The target was an archease domain-containing protein from the Parcubacteria group. Its site consisted of one face of a helix and a neighboring stretch of strand and loop, with several acidic side chains among them.

Target sequence: MFTLHPAVYNELMEQRFEIIGGDTGTRMRVWGNSVKDLFLNALSGVAAFLKPEILEAEKKEKPIRQKIEVKAVDLNSLLIEFLSESLTQSDIHGALFHAVSFKDFGDNFLKGTLSGFKAGEFANDIKAISDSEVDIKKNPATGMYETILVFDV

The starting design was an 82-residue minibinder that met this site with two helices: NEEAEQREKIKEKAAALARLRRIIDVLIERMKKNGEKGGEEDKEERKELEERLKKIMERFAEAVEDFVEEVEERRRRRRRRR

Co-folded model of the target and the binder:
């Protein structure tokens, strides 16, 4: 059994997304130490928007895994298609996917396994992930990759 | 510009329709496969699939209305430009 000091635990569990609410729609700022990490944090942020109490809900529900494979013309489109396909799989399976393990990952292609749980009701709904503001860039001040995502709710 | 913005909105709504149509097709196929089995556990799964399909079809109907309205709004704006 392993016990972490609270400060170390908080750093390891650091949330790398931020919901930026507004009248014009829901936006999410997401960042990561790598492009792959940014994709992981984007999925986590989408799931947290749909169901804010994921950890408690996951304990009560049946776990589920689902393979995912996506292609796109560029990295920005790949992120949008990844998130859109994850939502599609959620609707197909009646589940909430909040984590991913990548087998293959590049600028135009990814393959991996989504992890989540059978879910009942969501707190929010997402009709689409818009490509209007996606622009993955490395922030020179922090060295992290970041973008804005817009949810059509 | 305004016309480019409207074109992008129409594309986004069309993509949403296509995604929902794909979900519907997958759920229908799973219901057909489930119906061939016939067990008690399969009955519960079929009911869950039917409920999920109903919800997705309602979302699809709403998305169609959104798409049609966006297309009609673009047509009204183009007719008013002179």
């Amino acid at each position: 059994m392993f016990t972490l000091h609270p400060a170390v635990y908080n750093e390891l569990m650091e949330q790398r997304f931020e919901i930026i609410g507004g009248d014009t729609g829901t936006r999410m700022r997401v960042w990561g130490n790598s492009v792959k990490d940014l994709f992981l944090n984007a999925l986590s942020g989408v799931a947290a928007f749909l169901k804010p109490e994921i950890l408690e809900a996951e304990k009560k529900e049946k776990p589920i895994r689902q393979k995912i494979e996506v292609k796109a013309v560029d990295l920005n489109s790949l992120l949008i298609e990844f998130l859109s396909e994850s939502l599609t799989q959620s609707d197909i399976h009646g589940a909430l996917f909040h984590a991913v393990s990548f087998k293959d990952f590049g600028d135009n292609f990814l393959k991996g396994t989504l992890s989540g749980f059978k879910a009942g009701e969501f707190a929010n709904d997402i009709k689409a992930i818009s490509d209007s503001e996606v622009d993955i860039k490395k922030n020179p001040a922090t060295g992290m990759y970041e973008t804005i995502l817009v949810f059509d709710v | 510009n305004e016309e480019a913005e409207q074109r992008e909105k129409i594309k986004e709504k069309a993509a949403a329709l296509a995604r929902l149509r794909r979900i519907i097709d997958v759920l229908i196929e799973r219901m057909k496969k489930n119906g061939e089995k016939g067990g008690e556990e399969d009955k519960e799964e079929r009911k869950e699939l039917e409920e999920r399909l109903k919800k997705i079809m309602e979302r699809f109907a709403e998305a169609v209305e959104d798409f049609v309205e966006e297309v009609e709004e673009r047509r009204r704006r183009r007719r008013r430009r002179r």

All structures and binding outcomes here came from computation, and none was measured. Each mutant of the binder was made from, and compared with, the best design so far, called the baseline.

## Mutant 1: R22K+R52L

Arg22, in the binder's first helix, formed a salt bridge with target Glu85. Arg52, in the second, lay against target Ile92, His93 and Gly94 and hydrogen-bonded to the Ile92 backbone. Predicted binding was weaker, and the baseline stood. Lys22 kept the salt bridge, while Leu52 touched only Gly94. Either mutation, or their combination, could have been responsible.

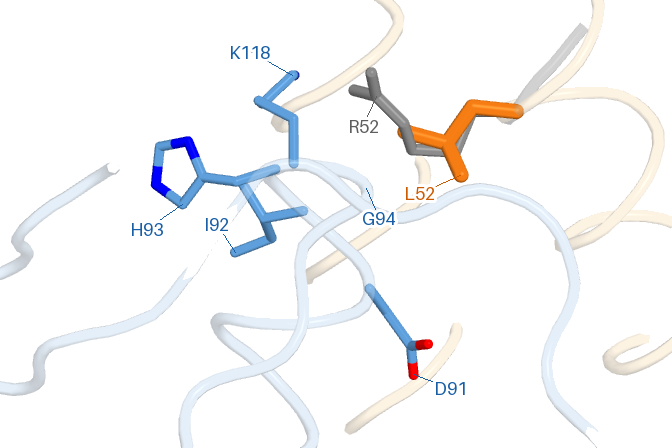
R52L beside target Ile92, His93 and Gly94, with the old side chain gray, the new one orange and target residues blue. The close-ups each come from a single predicted structure, whose polar contacts are dashed; the text follows the consensus of the predictions, so the two can differ.

## Mutant 2: I23V

Ile23, in the first helix, rested against target Thr88, Asp91 and Ile92. Predicted affinity was far higher with valine, and this became the baseline. Val23 kept Asp91 and Ile92 but let go of Thr88. Binder Arg19 shifted its packing from target Thr88 to Leu87, binder Ala16 met target Lys127, and binder Lys13 paired with target Asp152. Trimming one carbon may have let the whole helix settle more snugly.

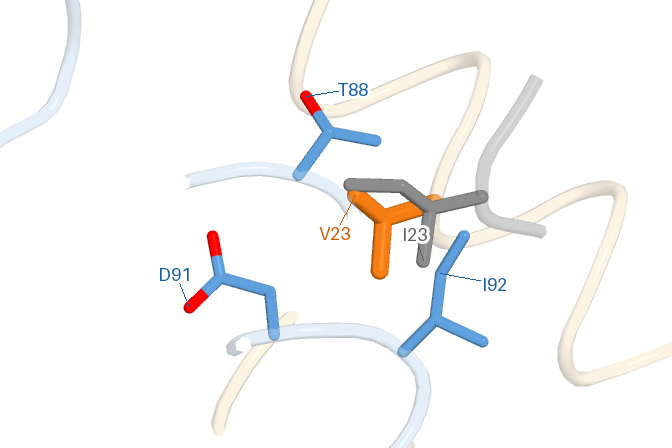
I23V beside target Thr88, Asp91 and Ile92.

## Mutant 3: R22E+R59V

Binder Arg22 paired with target Glu85, while binder Arg59 bridged target Asp91 and Asp125 and hydrogen-bonded to the Ile126 backbone. The calculation strongly disfavored the mutant, which was dropped. No reliable bound arrangement emerged. Removing positive charges from an acidic surface, and facing Glu85 with another carboxylate, probably spoiled the charge match.

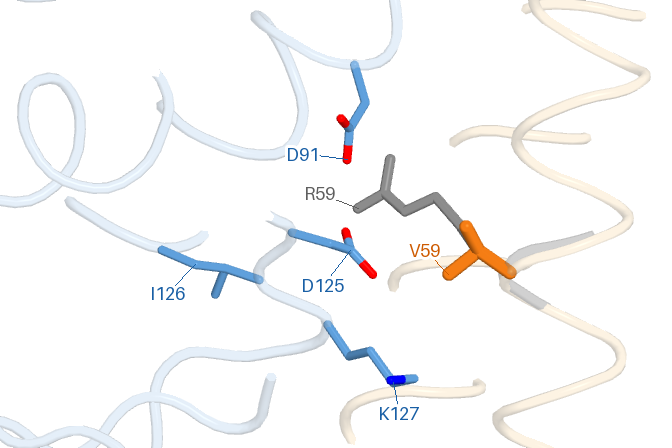
R59V, laid onto the earlier design's pose, with target Asp91, Asp125 and Ile126.

## Mutant 4: L27R

Leu27, in the first helix, made a hydrophobic contact with target Ile92. The mutant was expected to be a much weaker binder and was set aside. It could not be placed on the target with confidence. A long, charged side chain was probably a poor cover for the nonpolar Ile92.

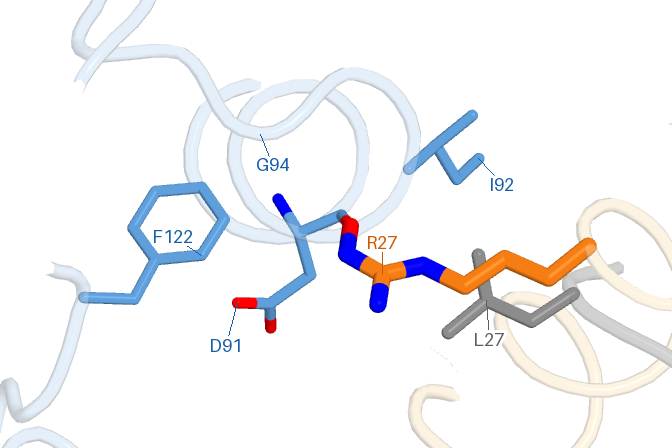
L27R near target Ile92, Gly94 and Phe122.

## Mutant 5: R52T+I56Y

In the second helix, Arg52 contacted target Ile92 through Gly94, and Ile56 leaned on target Asp91. The pair was predicted to be highly deleterious and was not kept. The modelled complex was too uncertain to read. A bulky tyrosine may have crowded Asp91, but its effect was not separated from the threonine's.

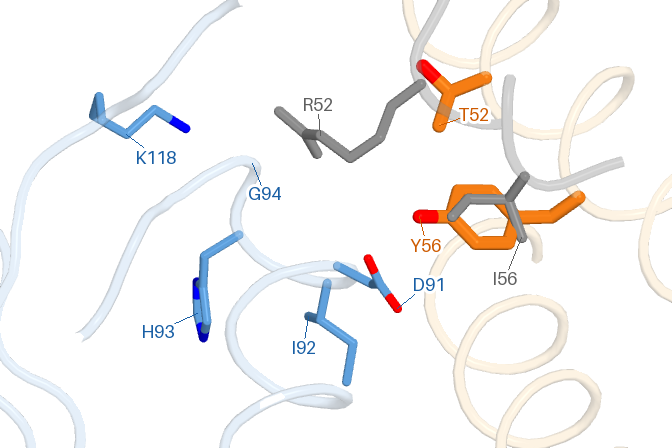
R52T+I56Y with target Asp91, Ile92, His93 and Gly94.

## Mutant 6: E62D+D66E

Further along the second helix, Glu62 paired with target Lys127 close to target Asp125, and binder Asp66 sat near the like charge of target Asp152. The mutations were predicted to be neutral, leaving the baseline unchanged. Asp62 made no lasting contact, but Glu66 took over the bridge to Lys127, so loss and gain plausibly cancelled.

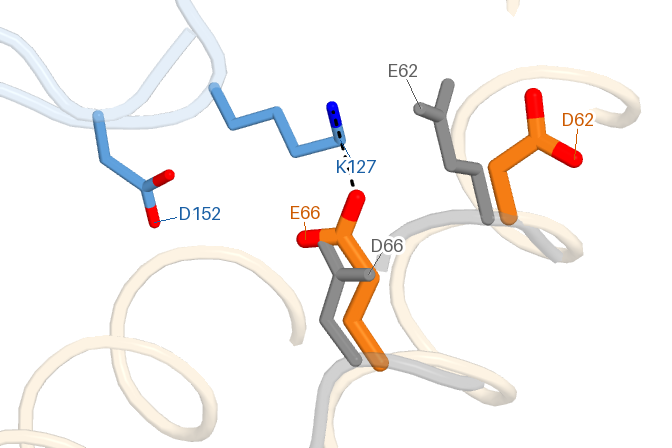
E62D+D66E with target Lys127 and Asp152.

## Mutant 7: R19M

Arg19, in the first helix, touched target Leu87, formed a salt bridge with Asp91, and hydrogen-bonded to Thr88 and the backbones of Ile126 and Lys127. Predicted affinity was far lower, and the mutant was discarded. Met19 only grazed the site. Methionine is long but has neither charge nor side-chain hydrogen-bond donors, which likely left it unable to link the target's helix and strand.

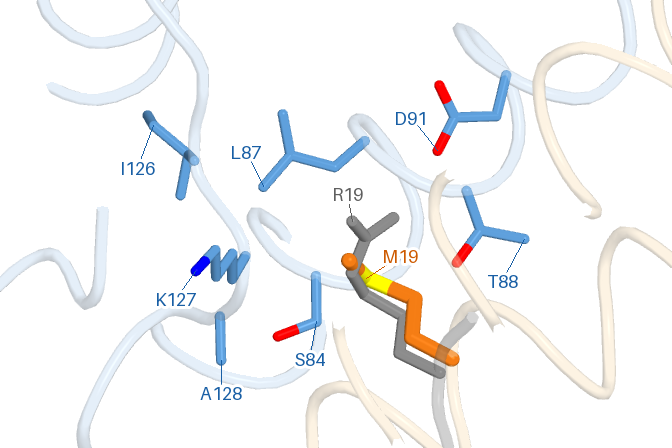
R19M among target Leu87, Thr88, Asp91, Ile126 and Lys127.

## Mutant 8: V23H+L27P

Binder Val23 and Leu27 both covered target Ile92, and Val23 also touched target Asp91. Predicted binding was much weaker, so the baseline held. The calculation found no dependable binding mode. Proline tends to break helices, and histidine is larger and more polar than valine, so either could have disrupted this patch.

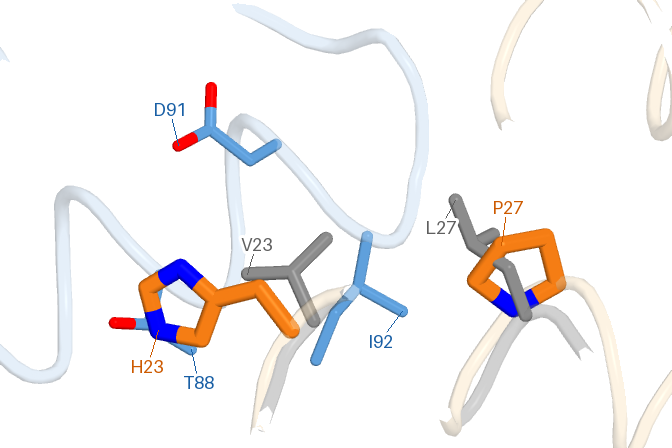
V23H+L27P, laid onto the earlier design's pose, with target Thr88, Asp91 and Ile92.

## Mutant 9: R19I

Binder Arg19 connected target Thr88 and Asp91 to the backbone of target Ile126 and Lys127. Isoleucine was heavily disfavored by the calculation and was not adopted. Ile19 merely brushed Thr88, and binder Ala16 and Arg59 lost their contacts with target Lys127 and Asp125, respectively. A short, branched hydrophobe apparently could not replace the polar network.

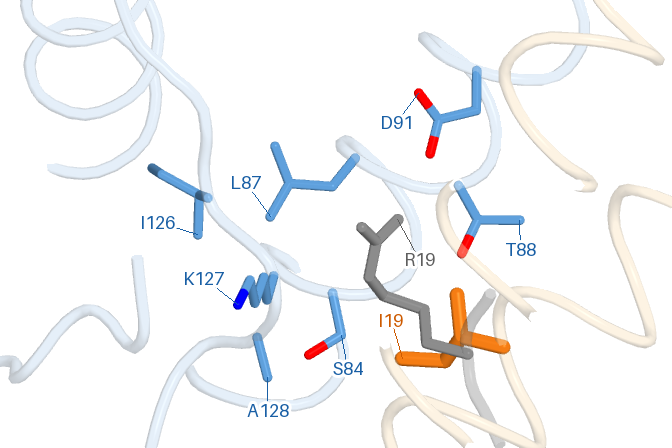
R19I among target Thr88, Asp91, Ile126 and Lys127.

## Mutant 10: E8H+E12R

Early in the first helix, Glu8 sat near target Asp131, and binder Glu12 touched target Ser130 and Asp152. Predicted affinity was essentially unchanged, and neither mutation was carried forward. His8 met target Ser132, while Arg12 lay against target Ser130 and Val150. Relieving like-charge repulsion might have been expected to help, and the contacts did not explain why it failed to.

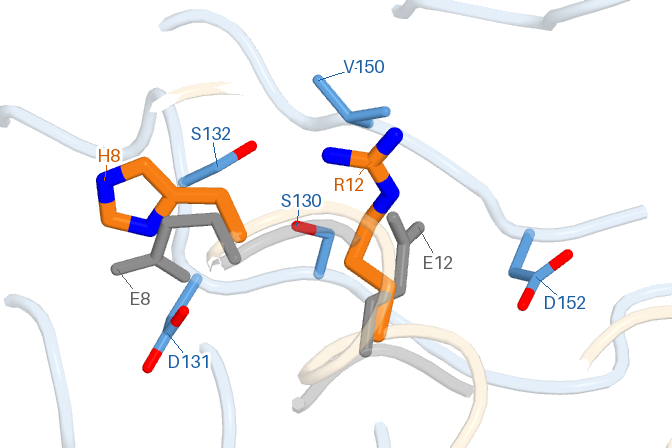
E8H+E12R with target Ser130, Asp131, Ser132, Val150 and Asp152.

## Mutant 11: R19K+I56L

Binder Arg19 and Ile56 converged on target Asp91, with the arginine also bonding to target Thr88 and nearby backbone. The mutant was expected to be a far weaker binder and was dropped. Its position on the target was unresolved. Lysine keeps the charge but lacks arginine's flat array of hydrogen-bond donors, a plausible cause, although leucine's different branching may also have mattered.

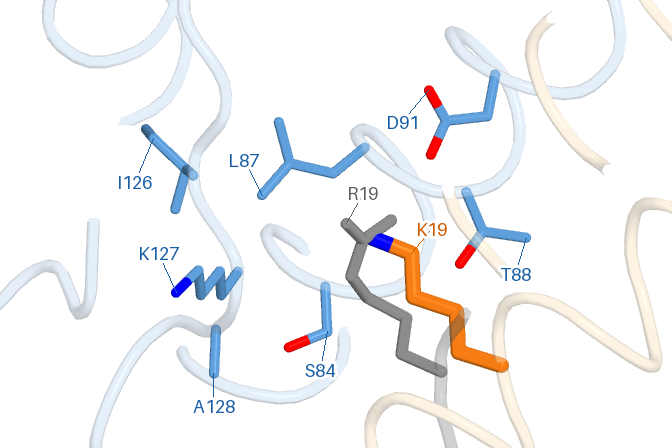
R19K with target Thr88, Asp91, Ile126 and Lys127.

## Mutant 12: K55R+R59K

In the second helix, Lys55 skimmed target Gly120, while binder Arg59 engaged target Asp91, Asp125 and the Ile126 backbone. The swap was predicted to be neutral, and the baseline remained. Arg55 stayed peripheral, and Lys59 kept the salt bridges without the backbone hydrogen bond. Positive charge therefore seemed to be the main requirement at position 59.

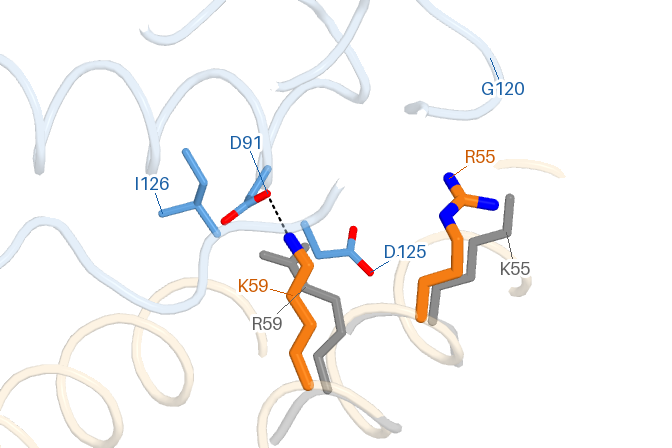
K55R+R59K with target Asp91, Gly120, Asp125 and Ile126.

## Mutant 13: E12M+A15R

In the first helix, Glu12 lay against target Ser130 and the similarly charged Asp152, while binder Ala15 had no consistent partner. The pair was predicted to be beneficial and became the baseline. Met12 kept the packing without the negative charge. Arg15 formed a salt bridge with target Glu81 and a hydrogen bond to the target's Ile129 backbone. Both changes could have helped, and neither was tried alone.

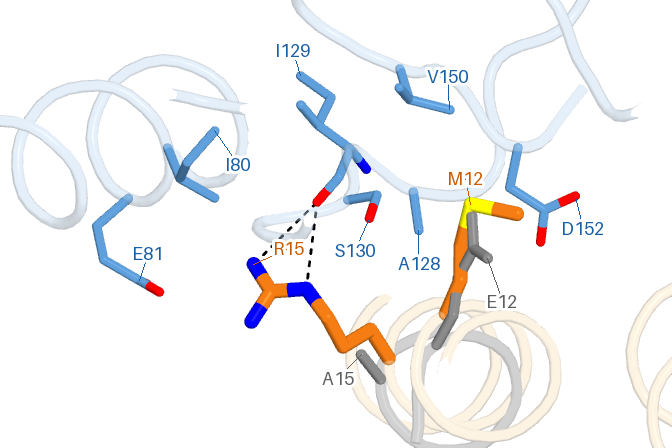
E12M+A15R with target Glu81, Ile129, Ser130 and Asp152.

## Mutant 14: K13I+R52L

Binder Lys13 packed and formed a salt bridge with target Asp152, and binder Arg52 contacted target Ile92 through Gly94. Predicted affinity was lower, so the mutant was not retained. Ile13 scarcely reached Asp152, Leu52 touched only Gly94, and binder Arg15 lost its bridge to target Glu81. The missing salt bridges were a likely cause, though this mutant could not separate the mutations.

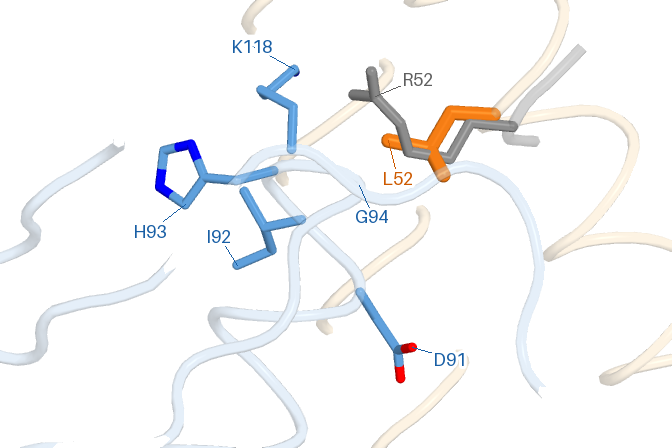
R52L with target Ile92, His93, Gly94 and Lys118.

## Mutant 15: E5R+K13I

Glu5, near the binder's amino terminus, had no stable target contact, whereas binder Lys13 paired with target Asp152. The calculation disfavored the mutant, and the baseline stayed. Arg5 made only glancing contact with target Thr24, Ile13 had no regular partner, and binder Arg15 again lost target Glu81. The recurring pattern pointed toward K13I, which cannot pair with a carboxylate.

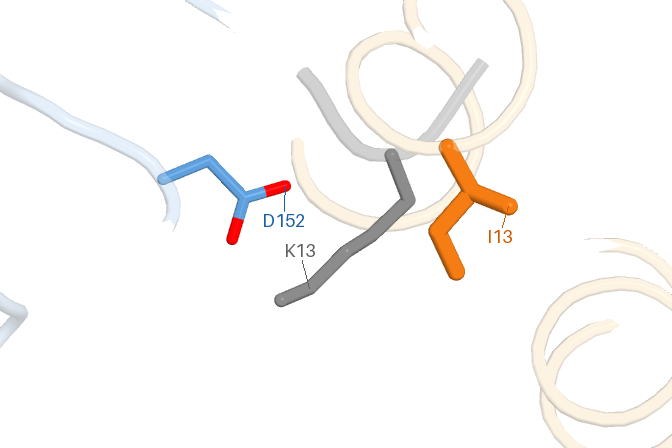
K13I beside target Asp152.

## Mutant 16: R52L

Binder Arg52 hydrogen-bonded to the target's Ile92 backbone and touched His93 and Gly94, but sat near the positive target Lys118. Predicted binding was about the same, and arginine was retained. Leu52 touched only Gly94, while binder Arg30 picked up the backbone hydrogen bond, perhaps compensating. This strengthened the case against K13I in mutant 14. It also cast suspicion on R22K in mutant 1, although that had a different baseline.

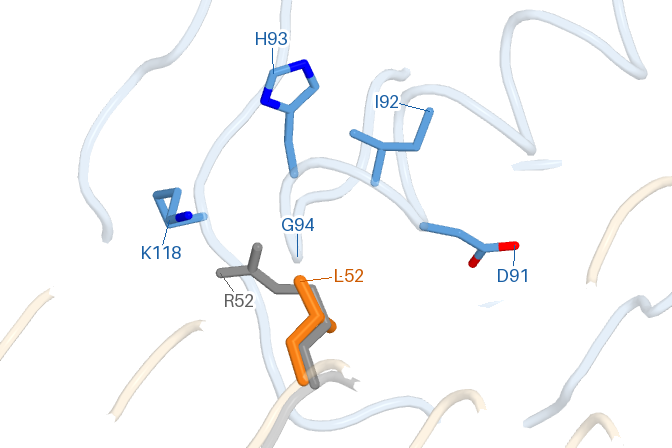
R52L near target Ile92, His93, Gly94 and Lys118.

## The final design and what the site favored

The best design carried E12M+A15R+I23V, and its predicted binding was far stronger than that of the starting design.

Final sequence: NEEAEQREKIKMKARALARLRRVIDVLIERMKKNGEKGGEEDKEERKELEERLKKIMERFAEAVEDFVEEVEERRRRRRRRR

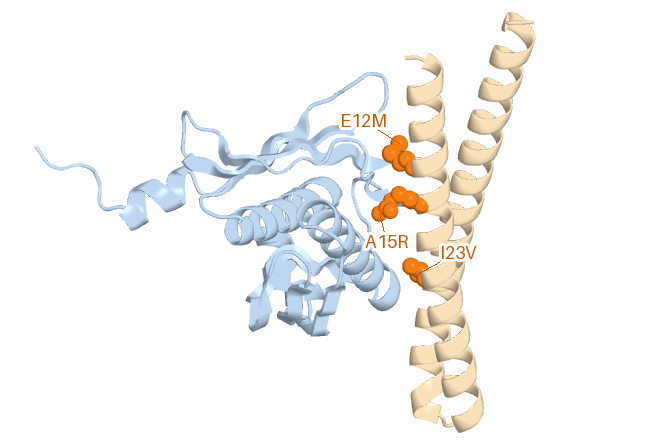
The final complex, with the target pale blue, the binder pale orange and the side chains changed by E12M+A15R+I23V as orange spheres.

The predictions favored a binder that met this acidic site with well-placed positive charges. Binder Arg19 was the clearest requirement, linking target Thr88 and Asp91 to the backbone of Ile126 and Lys127. Position 59 accepted arginine or, in a paired swap, lysine opposite target Asp91 and Asp125. Evidence from double mutants also supported binder Lys13 opposite target Asp152, binder Arg22 opposite target Glu85, and an uncharged Met12 together with Arg15, which reached target Glu81.

Around target Ile92, the predictions favored nonpolar side chains of the right size, with valine well ahead of isoleucine at binder position 23 and leucine well ahead of arginine at 27. Positions 8, 55, 62 and 66 tolerated the changes tried, and 52 tolerated leucine.

The calculations argued most directly against a hydrophobic residue at 19 or arginine at 27. Less certainly, since these came in pairs, they also argued against lysine at 19, removing positive charge at 13, 22 or 59, histidine at 23, proline at 27, and replacing binder Ile56.